# Reshaping a nanobody against a copper amine oxidase N-terminal domain

Our target is a copper amine oxidase N-terminal domain-containing protein from Paenibacillus physcomitrellae.

Target sequence: MINGKPLSFNTKPILINGNTMVPFRQIFESLGMNVNWDSKTKNIIATKADLTIKMTLDSFKATVNNKEFILTQTPFDSPDGIVYVNLRFISEAVGATVSWDNVKKIASIDTE

Starting nanobody, numbered sequentially rather than by an antibody scheme: EVQLVESGGGLVQAGGSLRLSCVASGIEKLSDYMAWYRQPPGNERDWVATIARSLTLYADSVKGRFTVSRDNAKNTLYLQMNSLEPEDTATYYCWDENRKIWGQGTLVTVSS

Here is the predicted structure of the unmutated complex.
């Protein structure tokens, strides 16, 4: 579980429609992920061992290990050239990977 | 009706410490996505710290001095503020990102 380790940001998170948006390169690299940005397709791909996250600028669709998610706020490019991504999505993607290992033992319970 | 109530603010000398609390009422458990913001006198509301599931994020100005944490048994979010400086003087607000609600604020005054 990625837990409790504090992260510090040079560029502040911003709220867009009540969603905390963070600089994508800074958050992914802090999580030890390799980041690939394709300016032609506007695709962001972040990877490490068991985790692949894919997003596209201005799209509500994202994937975590080929599982589709619907974002609450699209990734976007600011006038300053900073690409922002939805913090909620990143936090859930990291937690979902760890939870899959743990949830196998809990799947027999009546709650999710 | 859900409300966030901050407490623990007050007057403190520079170098001192305070712990702020944000208690959620009208709900059974604290949101997984919570943050602290502050509004210095005459200025805009400014981000301080976020707790997003297992991730904690801090503004550079408070890094190493402030710690955000939660106690799910008490439905309470905390902000431990150490080594306070006059520039930390502000009204501090709790933010629930899931519910998109702000608390009423608690005033912290740091005297030089």
């Amino acid at each position: 579980m990625i837990n409790g380790k504090p992260l510090s940001f040079n560029t502040k998170p911003i709220l867009i429609n009540g969603n905390t948006m963070v600089p994508f390169r800074q958050i992914f690299e802090s999580l030890g992920m390799n980041v690939n940005w394709d300016s032609k397709t506007k695709n962001i791909i972040a990877t490490k061992a068991d985790l692949t996250i894919k997003m596209t600028l201005d799209s509500f669709k994202a994937t975590v290990n080929n599982k589709e998610f619907i974002l609450t706020q699209t990734p976007f490019d600011s006038p300053d050239g900073i690409v922002y991504v939805n913090l909620r999505f990143i936090s859930e993607a990291v937690g979902a990977t760890v939870s899959w290992d743990n949830v196998k033992k809990i799947a027999s319970i009546d709650t999710e | 009706e859900v409300q966030l109530v901050e407490s623990g603010g007050g007057l403190v000398q520079a170098g001192g410490s305070l712990r702020l609390s944000c208690v959620a009422s009208g709900i059974e458990k604290l949101s997984d996505y919570m943050a602290w913001y502050r509004q210095p006198p005459g200025n805009e509301r400014d981000w301080v710290a976020t707790i997003a599931r297992s991730l904690t994020l801090y503004a550079d100005s408070v890094k190493g001095r402030f710690t955000v944490s939660r106690d799910n048994a008490k439905n309470t979010l905390y902000l431990q503020m150490n080594s306070l400086e006059p520039e930390d003087t502000a009204t501090y607000y709790c933010w629930d990102e899931n519910r998109k609600i702000w608390g009423q604020g608690t005033l912290v005054t740091v005297s030089s």

All structures and binding effects here are computed estimates that no experiment has tested.

## The CDR loops and the target's helical face

We begin by changing the nanobody's threonine 56 to leucine and asparagine 98 to tryptophan. Predicted affinity falls sharply. In the parent sequence, Thr56 in CDR2 hydrogen-bonds backbone to backbone with target Leu7, and Asn98 in CDR3 bonds to target Arg88. The mutant cannot be placed reliably on the target, so we have no new contacts to read.

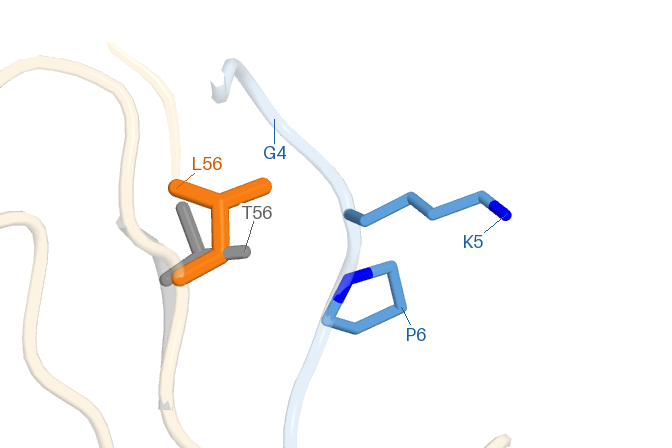
Threonine 56 to leucine is overlaid on the parent pose near target Lys5 and Pro6, with the old side chain gray, the new one orange and target residues blue. These views use one predicted model apiece and draw its polar contacts as dashes; a bond that most other predictions lack is treated as absent in the text.

Next we change tyrosine 33 to arginine and asparagine 98 to glutamine, and computed binding goes far down. Tyr33, in CDR1, rests against the target's helical Arg88 and Ser91 and hydrogen-bonds to Glu92. The mutant has no dependable pose. Arginine could bring repulsion from Arg88, while glutamine may be too long to reproduce the Asn98 bond.

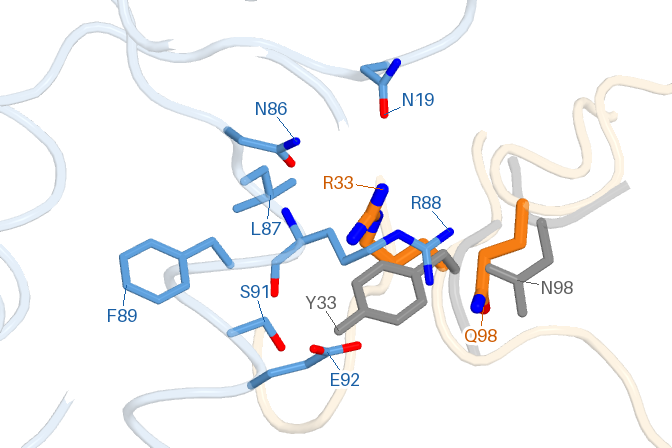
Tyrosine 33 to arginine and asparagine 98 to glutamine are overlaid on the parent pose near target Arg88, Ser91 and Glu92.

With tyrosine 33 to tryptophan and glutamate 97 to glutamine, the modelled interface deteriorates badly. Glu97, in CDR3, lies along target Gly18, Asn19 and Thr20, bonding to both the backbone and side chain of Thr20. No clear binding mode survives. A neutral amide may accept those bonds less well, and tryptophan lacks the Tyr33 hydroxyl.

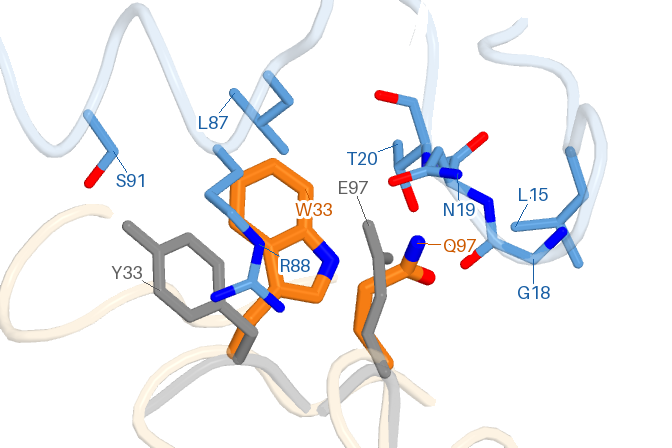
Glutamate 97 to glutamine and tyrosine 33 to tryptophan are overlaid on the parent pose near target Thr20 and Arg88.

Now take tyrosine 33 to glutamine with leucine 57 to tyrosine. Predicted affinity falls a long way. The parent's Leu57, in CDR2, touches target Phe9 and Leu87, bridging a strand and a helix. The mutant's position is uncertain, but a larger, hydroxyl-bearing ring plausibly fits that greasy spot poorly, and glutamine gives up the aromatic surface at 33.

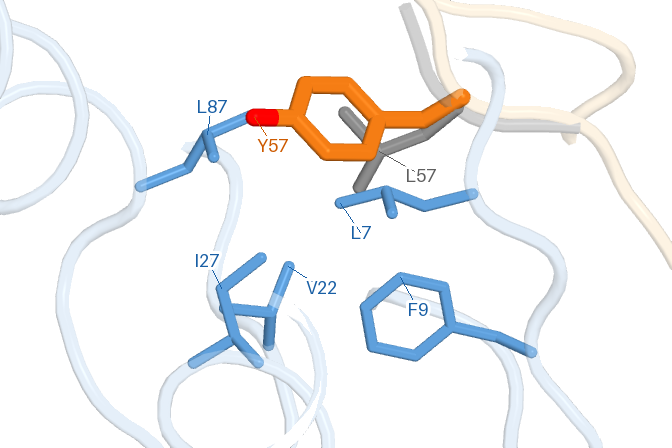
Leucine 57 to tyrosine is overlaid on the parent pose near target Leu7, Phe9 and Leu87.

Tryptophan 95 to isoleucine, together with glutamate 97 to glutamine, sends computed binding steeply down. Trp95, in CDR3, covers target Leu15 and Gly18, a span that isoleucine probably cannot match. The Glu97 bonds to target Thr20 are also at stake. Without a trustworthy pose, we cannot separate the two effects.

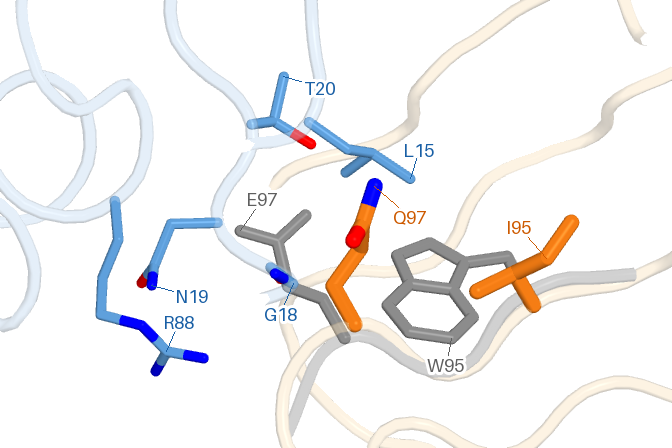
Glutamate 97 to glutamine and tryptophan 95 to isoleucine are overlaid on the parent pose near target Leu15, Gly18 and Thr20.

## CDR2 and its partners in the other loops

We change leucine 55 to tyrosine and leucine 57 to phenylalanine. The modelled interface deteriorates severely. In the parent, Leu55 leans on target Ser91 and Leu57 on target Phe9 and Leu87. The mutant finds no settled placement. Phenylalanine keeps position 57 hydrophobic, so the trouble may be the bulk of two rings close together.

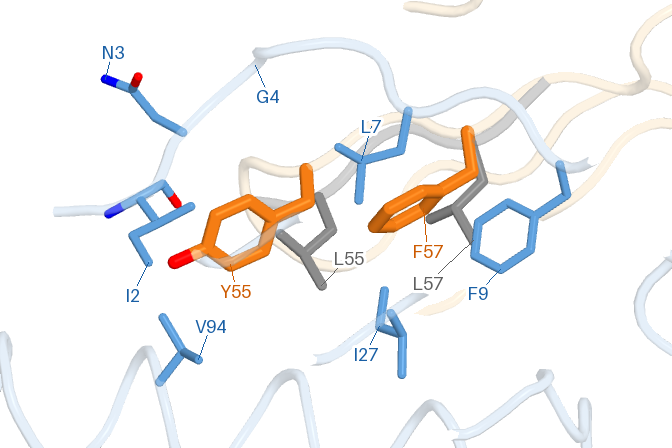
Leucine 55 to tyrosine and leucine 57 to phenylalanine are overlaid on the parent pose near target Ile2, Leu7 and Phe9.

At the same positions, leucine 55 to isoleucine and leucine 57 to glycine bring a large fall in predicted affinity. Glycine leaves nothing to fill the space by target Phe9 and Leu87, and isoleucine presents a different shape to target Ser91. The pose is again unresolved. With both larger and smaller replacements faring poorly, leucine may be about the size that 57 needs.

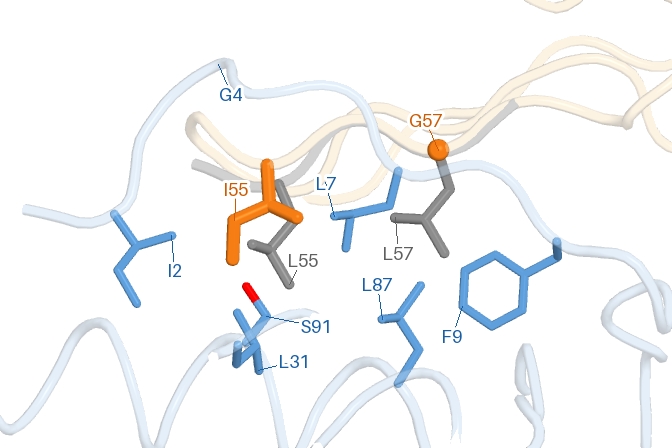
Leucine 55 to isoleucine and leucine 57 to glycine are overlaid on the parent pose near target Phe9, Leu87 and Ser91.

For tyrosine 33 to glycine with tyrosine 58 to phenylalanine, computed binding goes down heavily. Tyr58, in CDR2, touches target Pro6 and pairs its backbone with Leu7, both of which phenylalanine could in principle do. Stripping the side chain from 33 seems the likelier culprit, though the mutant offers no reliable structure to confirm it.

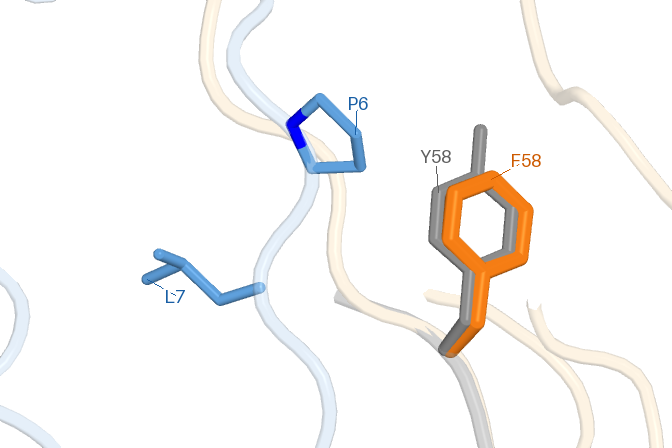
Tyrosine 58 to phenylalanine is overlaid on the parent pose near target Pro6 and Leu7.

The next mutant carries leucine 57 to glutamate and asparagine 98 to valine, and its predicted affinity falls drastically. Its placement is undetermined, but the chemistry suggests two problems. A charge would be costly to bury against target Phe9 and Leu87, and valine's side chain cannot hydrogen-bond to target Arg88.

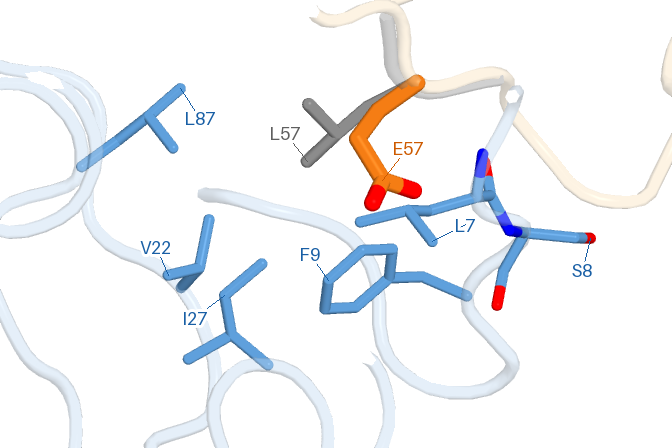
Leucine 57 to glutamate is overlaid on the parent pose near target Phe9, Val22 and Leu87.

Consider tyrosine 33 to phenylalanine and tryptophan 95 to phenylalanine. The modelled interface deteriorates greatly, with no well-defined pose. Position 33 loses the hydroxyl available to target Glu92, and position 95 offers a smaller ring to target Leu15 and Gly18. Aromatic character alone appears insufficient at one or both sites.

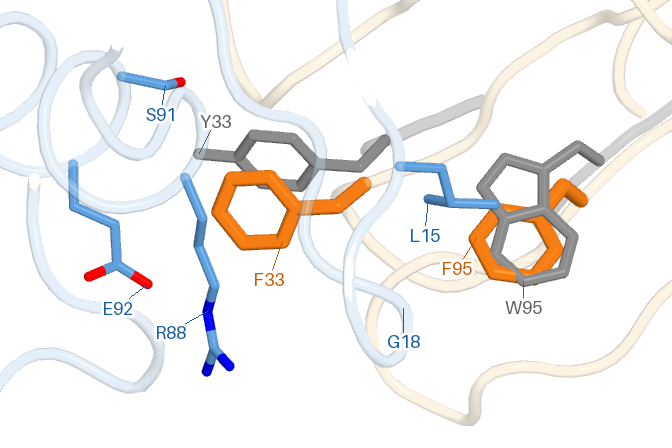
Tyrosine 33 to phenylalanine and tryptophan 95 to phenylalanine are shown near target Leu15, Gly18, Arg88 and Glu92.

When we change arginine 53 to serine and serine 54 to glycine, computed binding goes sharply down. Arg53, in CDR2, lies against target Glu92 and forms a salt bridge with it, while Ser54 only grazes target Met1 and Ser91. The mutant cannot be positioned with confidence. Losing the charge pair is a plausible cause, and glycine may also loosen the loop.

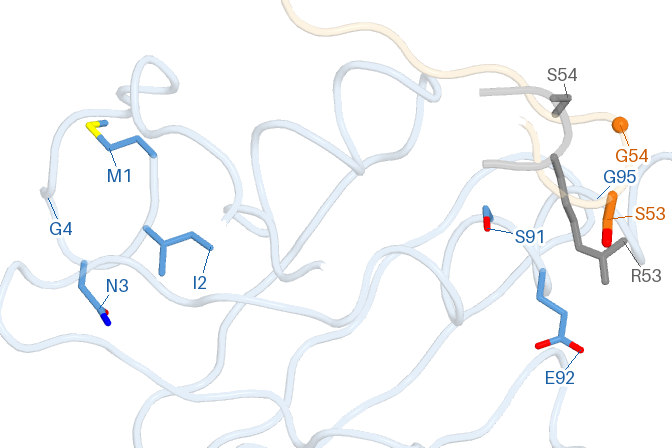
Serine 54 to glycine and arginine 53 to serine are shown near target Met1, Ser91 and Glu92.

Threonine 56 to tryptophan and tryptophan 95 to methionine make predicted affinity fall steeply. Thr56 contributes a backbone bond to target Leu7, which does not explain a side-chain preference. No credible pose emerges, but methionine, like the other replacements at 95, probably covers target Leu15 and Gly18 less well than tryptophan's broad ring.

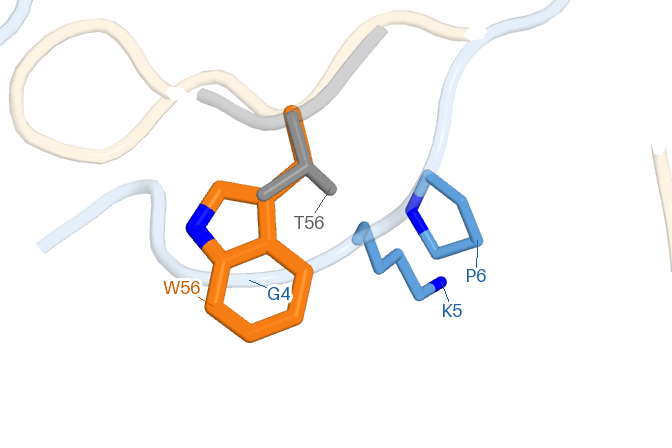
Threonine 56 to tryptophan is overlaid on the parent pose near target Gly4, Lys5 and Pro6.

## Around target Arg88 and Gly18

In CDR3, we change asparagine 98 to aspartate and lysine 100 to glutamine. The modelled interface improves, and this mutant becomes the parent sequence. The hydrogen bond from 98 to target Arg88 becomes a salt bridge, as aspartate adds a complementary charge with almost the same shape. Gln100 keeps the lysine's contact with target Gly18 and adds a hydrogen bond to its backbone. Either substitution, or both, could account for the gain.

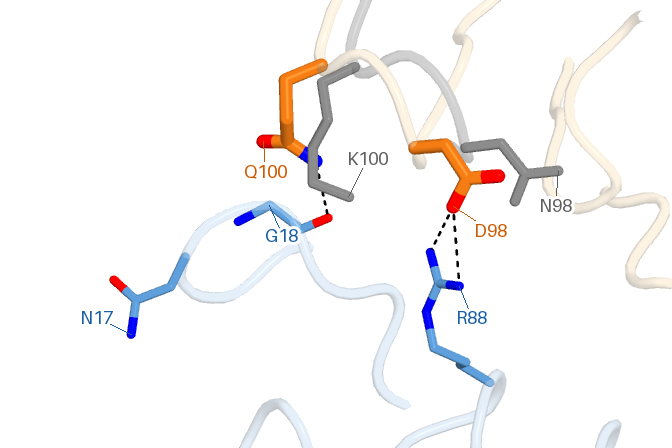
Lysine 100 to glutamine and asparagine 98 to aspartate are shown with target Asn17, Gly18 and Arg88.

From this parent, threonine 56 to glycine and aspartate 98 to lysine drive computed binding far down. Thr56 has no persistent target contact in the new parent's model, whereas Asp98 pairs with target Arg88. The mutant lacks a dependable pose. Lysine would replace that attraction with repulsion, though extra flexibility at 56 could also contribute.

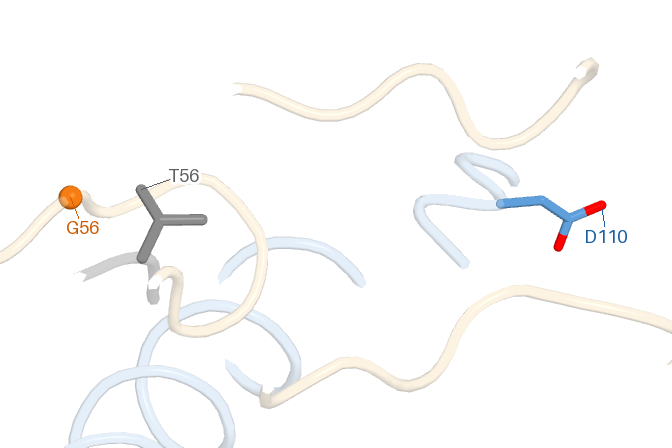
Threonine 56 to glycine is shown with target Asp110.

With tyrosine 33 to phenylalanine and glutamine 100 to asparagine, predicted affinity falls substantially. Here we can read the new contacts. Phe33 still rests on target Arg88 and Glu92 but loses the hydrogen bond to Glu92. Asn100, apparently too short, no longer holds target Gly18, and the nanobody's Glu97 stops nestling against target Thr20. Small trims thus accompany losses in two separate patches.

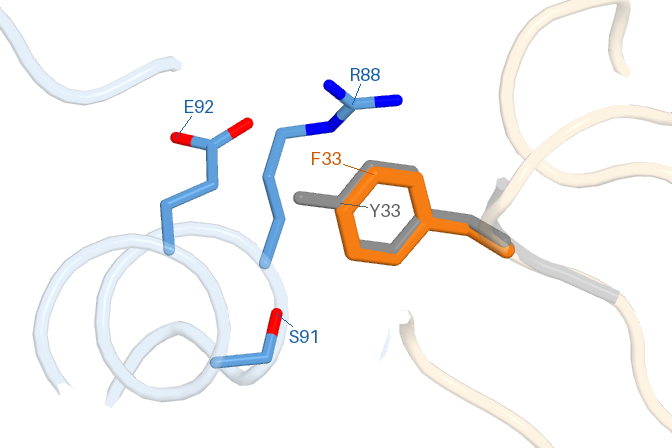
Tyrosine 33 to phenylalanine is shown with target Arg88, Ser91 and Glu92.

Now we make leucine 55 to glycine and aspartate 98 to glutamate. The modelled interface deteriorates markedly, and the pose becomes uncertain. Glycine removes the side chain that meets target Ser91. Glutamate keeps the charge facing target Arg88 but lengthens its reach, so the salt bridge may depend on geometry too, unless the loss at 55 explains everything.

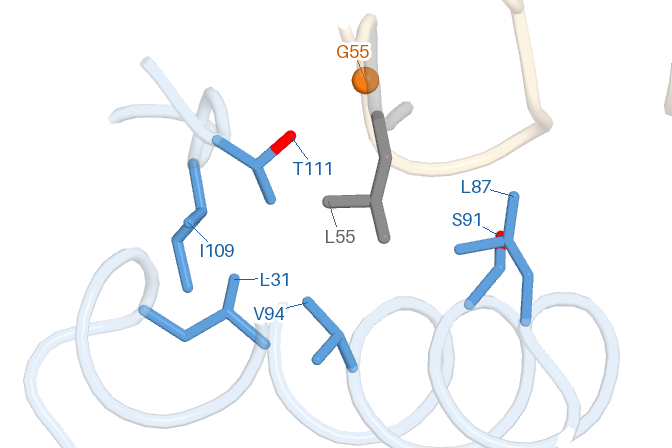
Leucine 55 to glycine is overlaid on the parent pose near target Leu31, Ser91 and Val94.

## The target's N-terminal strand and CDR2

We next change threonine 56 to isoleucine and tyrosine 58 to aspartate. Computed binding goes up, and we carry both forward as the parent sequence.

Neither old residue has a lasting target contact in the preceding parent's model. Ile56 now touches target Pro6 and restores the backbone bond to Leu7. Asp58 lies against target Pro6 and Ser8, hydrogen-bonds to Ser8, and pairs its backbone with Leu7 and Phe9. In the nanobody framework, Trp47 and Asp60 gain contact with target Phe9, and Asp60 also bonds to its backbone.

This looks like a longer stretch of strand pairing. Isoleucine branches at its beta carbon, as threonine does, which suits an extended backbone, and a short polar side chain suits the neighbouring serine. We cannot divide the credit between them.

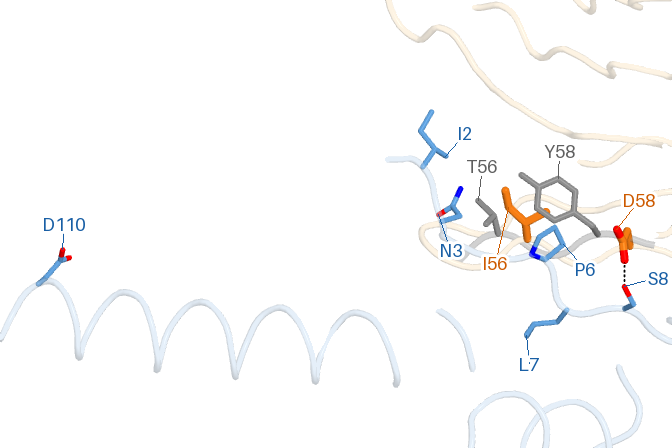
Tyrosine 58 to aspartate and threonine 56 to isoleucine are shown with target Pro6, Leu7 and Ser8.

Aspartate 58 to tryptophan and alanine 59 to tryptophan produce a large fall in predicted affinity. Trp58 keeps the Pro6 contact and the backbone bonds to target Leu7 and Phe9, but loses Ser8. Where Ala59 only brushes target Phe9, Trp59 reaches Asn10, Thr11 and Lys12. The nanobody's Leu55 gains target Leu31, yet Ile56 no longer leans on Pro6, nor Asp60 on Phe9. The added contacts apparently do not make up for the disturbed fit along the strand.

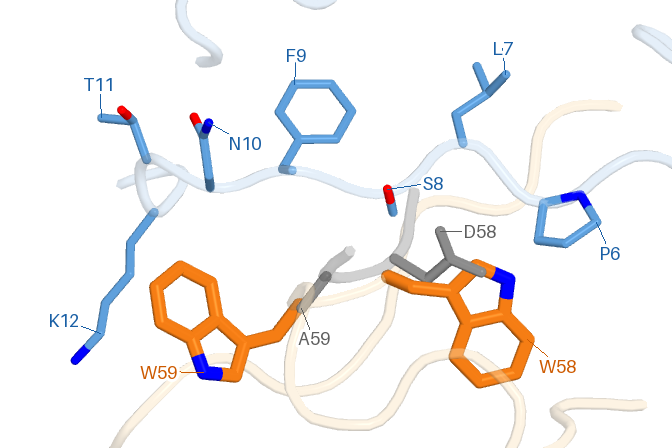
Aspartate 58 to tryptophan and alanine 59 to tryptophan are shown along target Pro6 through Lys12.

With tyrosine 33 to glutamine and leucine 55 to isoleucine, computed binding goes down a great deal. The nanobody adopts a different pose. Position 33 leaves target Arg88 and Glu92 and bonds to the backbone of Pro13 and Leu15. Position 55 leaves target Ser91 for Ile14, Ser78 and Tyr84. These contacts belong to the rearranged complex, and suggest that one or both original residues help anchor the parent's orientation.

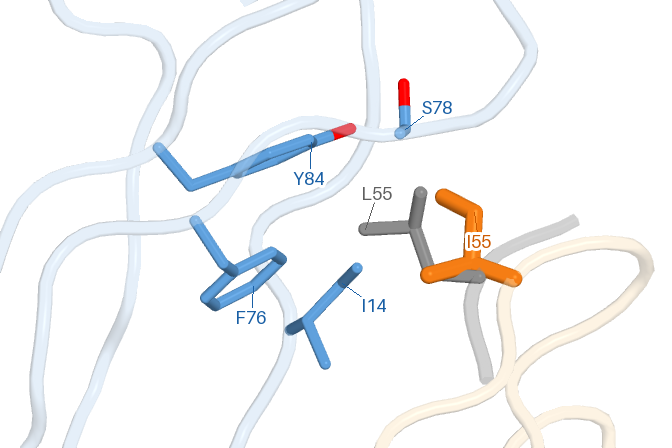
Leucine 55 to isoleucine is shown near target Ile14, Ser78 and Tyr84, with the parent nanobody overlaid on the new pose.

## What this target wants from a binder

The best design carries threonine 56 to isoleucine, tyrosine 58 to aspartate, asparagine 98 to aspartate and lysine 100 to glutamine. Its predicted affinity is far above the starting nanobody's, although confidence in the modelled interface is only moderate.

Final sequence: EVQLVESGGGLVQAGGSLRLSCVASGIEKLSDYMAWYRQPPGNERDWVATIARSLILDADSVKGRFTVSRDNAKNTLYLQMNSLEPEDTATYYCWDEDRQIWGQGTLVTVSS

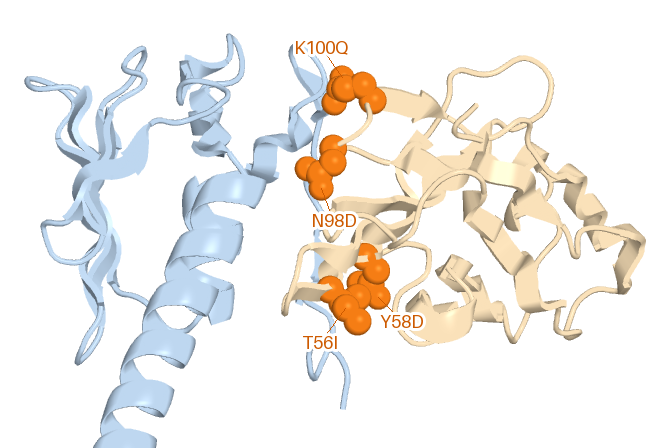
The final complex shows the target in pale blue and the nanobody in pale orange, with side chains that differ from the start as orange spheres.

Because substitutions come in pairs, preferences at single positions remain inferences. Along the target's Pro6 to Phe9 stretch, the predictions favor backbone pairing through nanobody positions 56, 58 and 60, with branched isoleucine at 56 and short, polar aspartate at 58. Between them, Leu57 supplies a medium-sized hydrophobic side chain for target Phe9 and Leu87.

On the helical face, they favor Asp98 opposite target Arg88, Arg53 opposite Glu92, Leu55 against Ser91, and both the ring and hydroxyl of Tyr33. Around target Leu15 to Thr20, they favor the broad ring of Trp95, the carboxylate of Glu97 and the reach of Gln100. The framework contacts go unchallenged, including Tyr37 and Trp102 on target Leu15 and the salt bridge from Asp46 to target Lys12.

The predictions argue against positive charge facing target Arg88, against rings, charge or a gap at 57, and against paired bulky rings at 58 and 59. They also caution against trimming the side chains at 33, 53, 55, 95 and 100, where even a conservative substitution may give up a useful contact.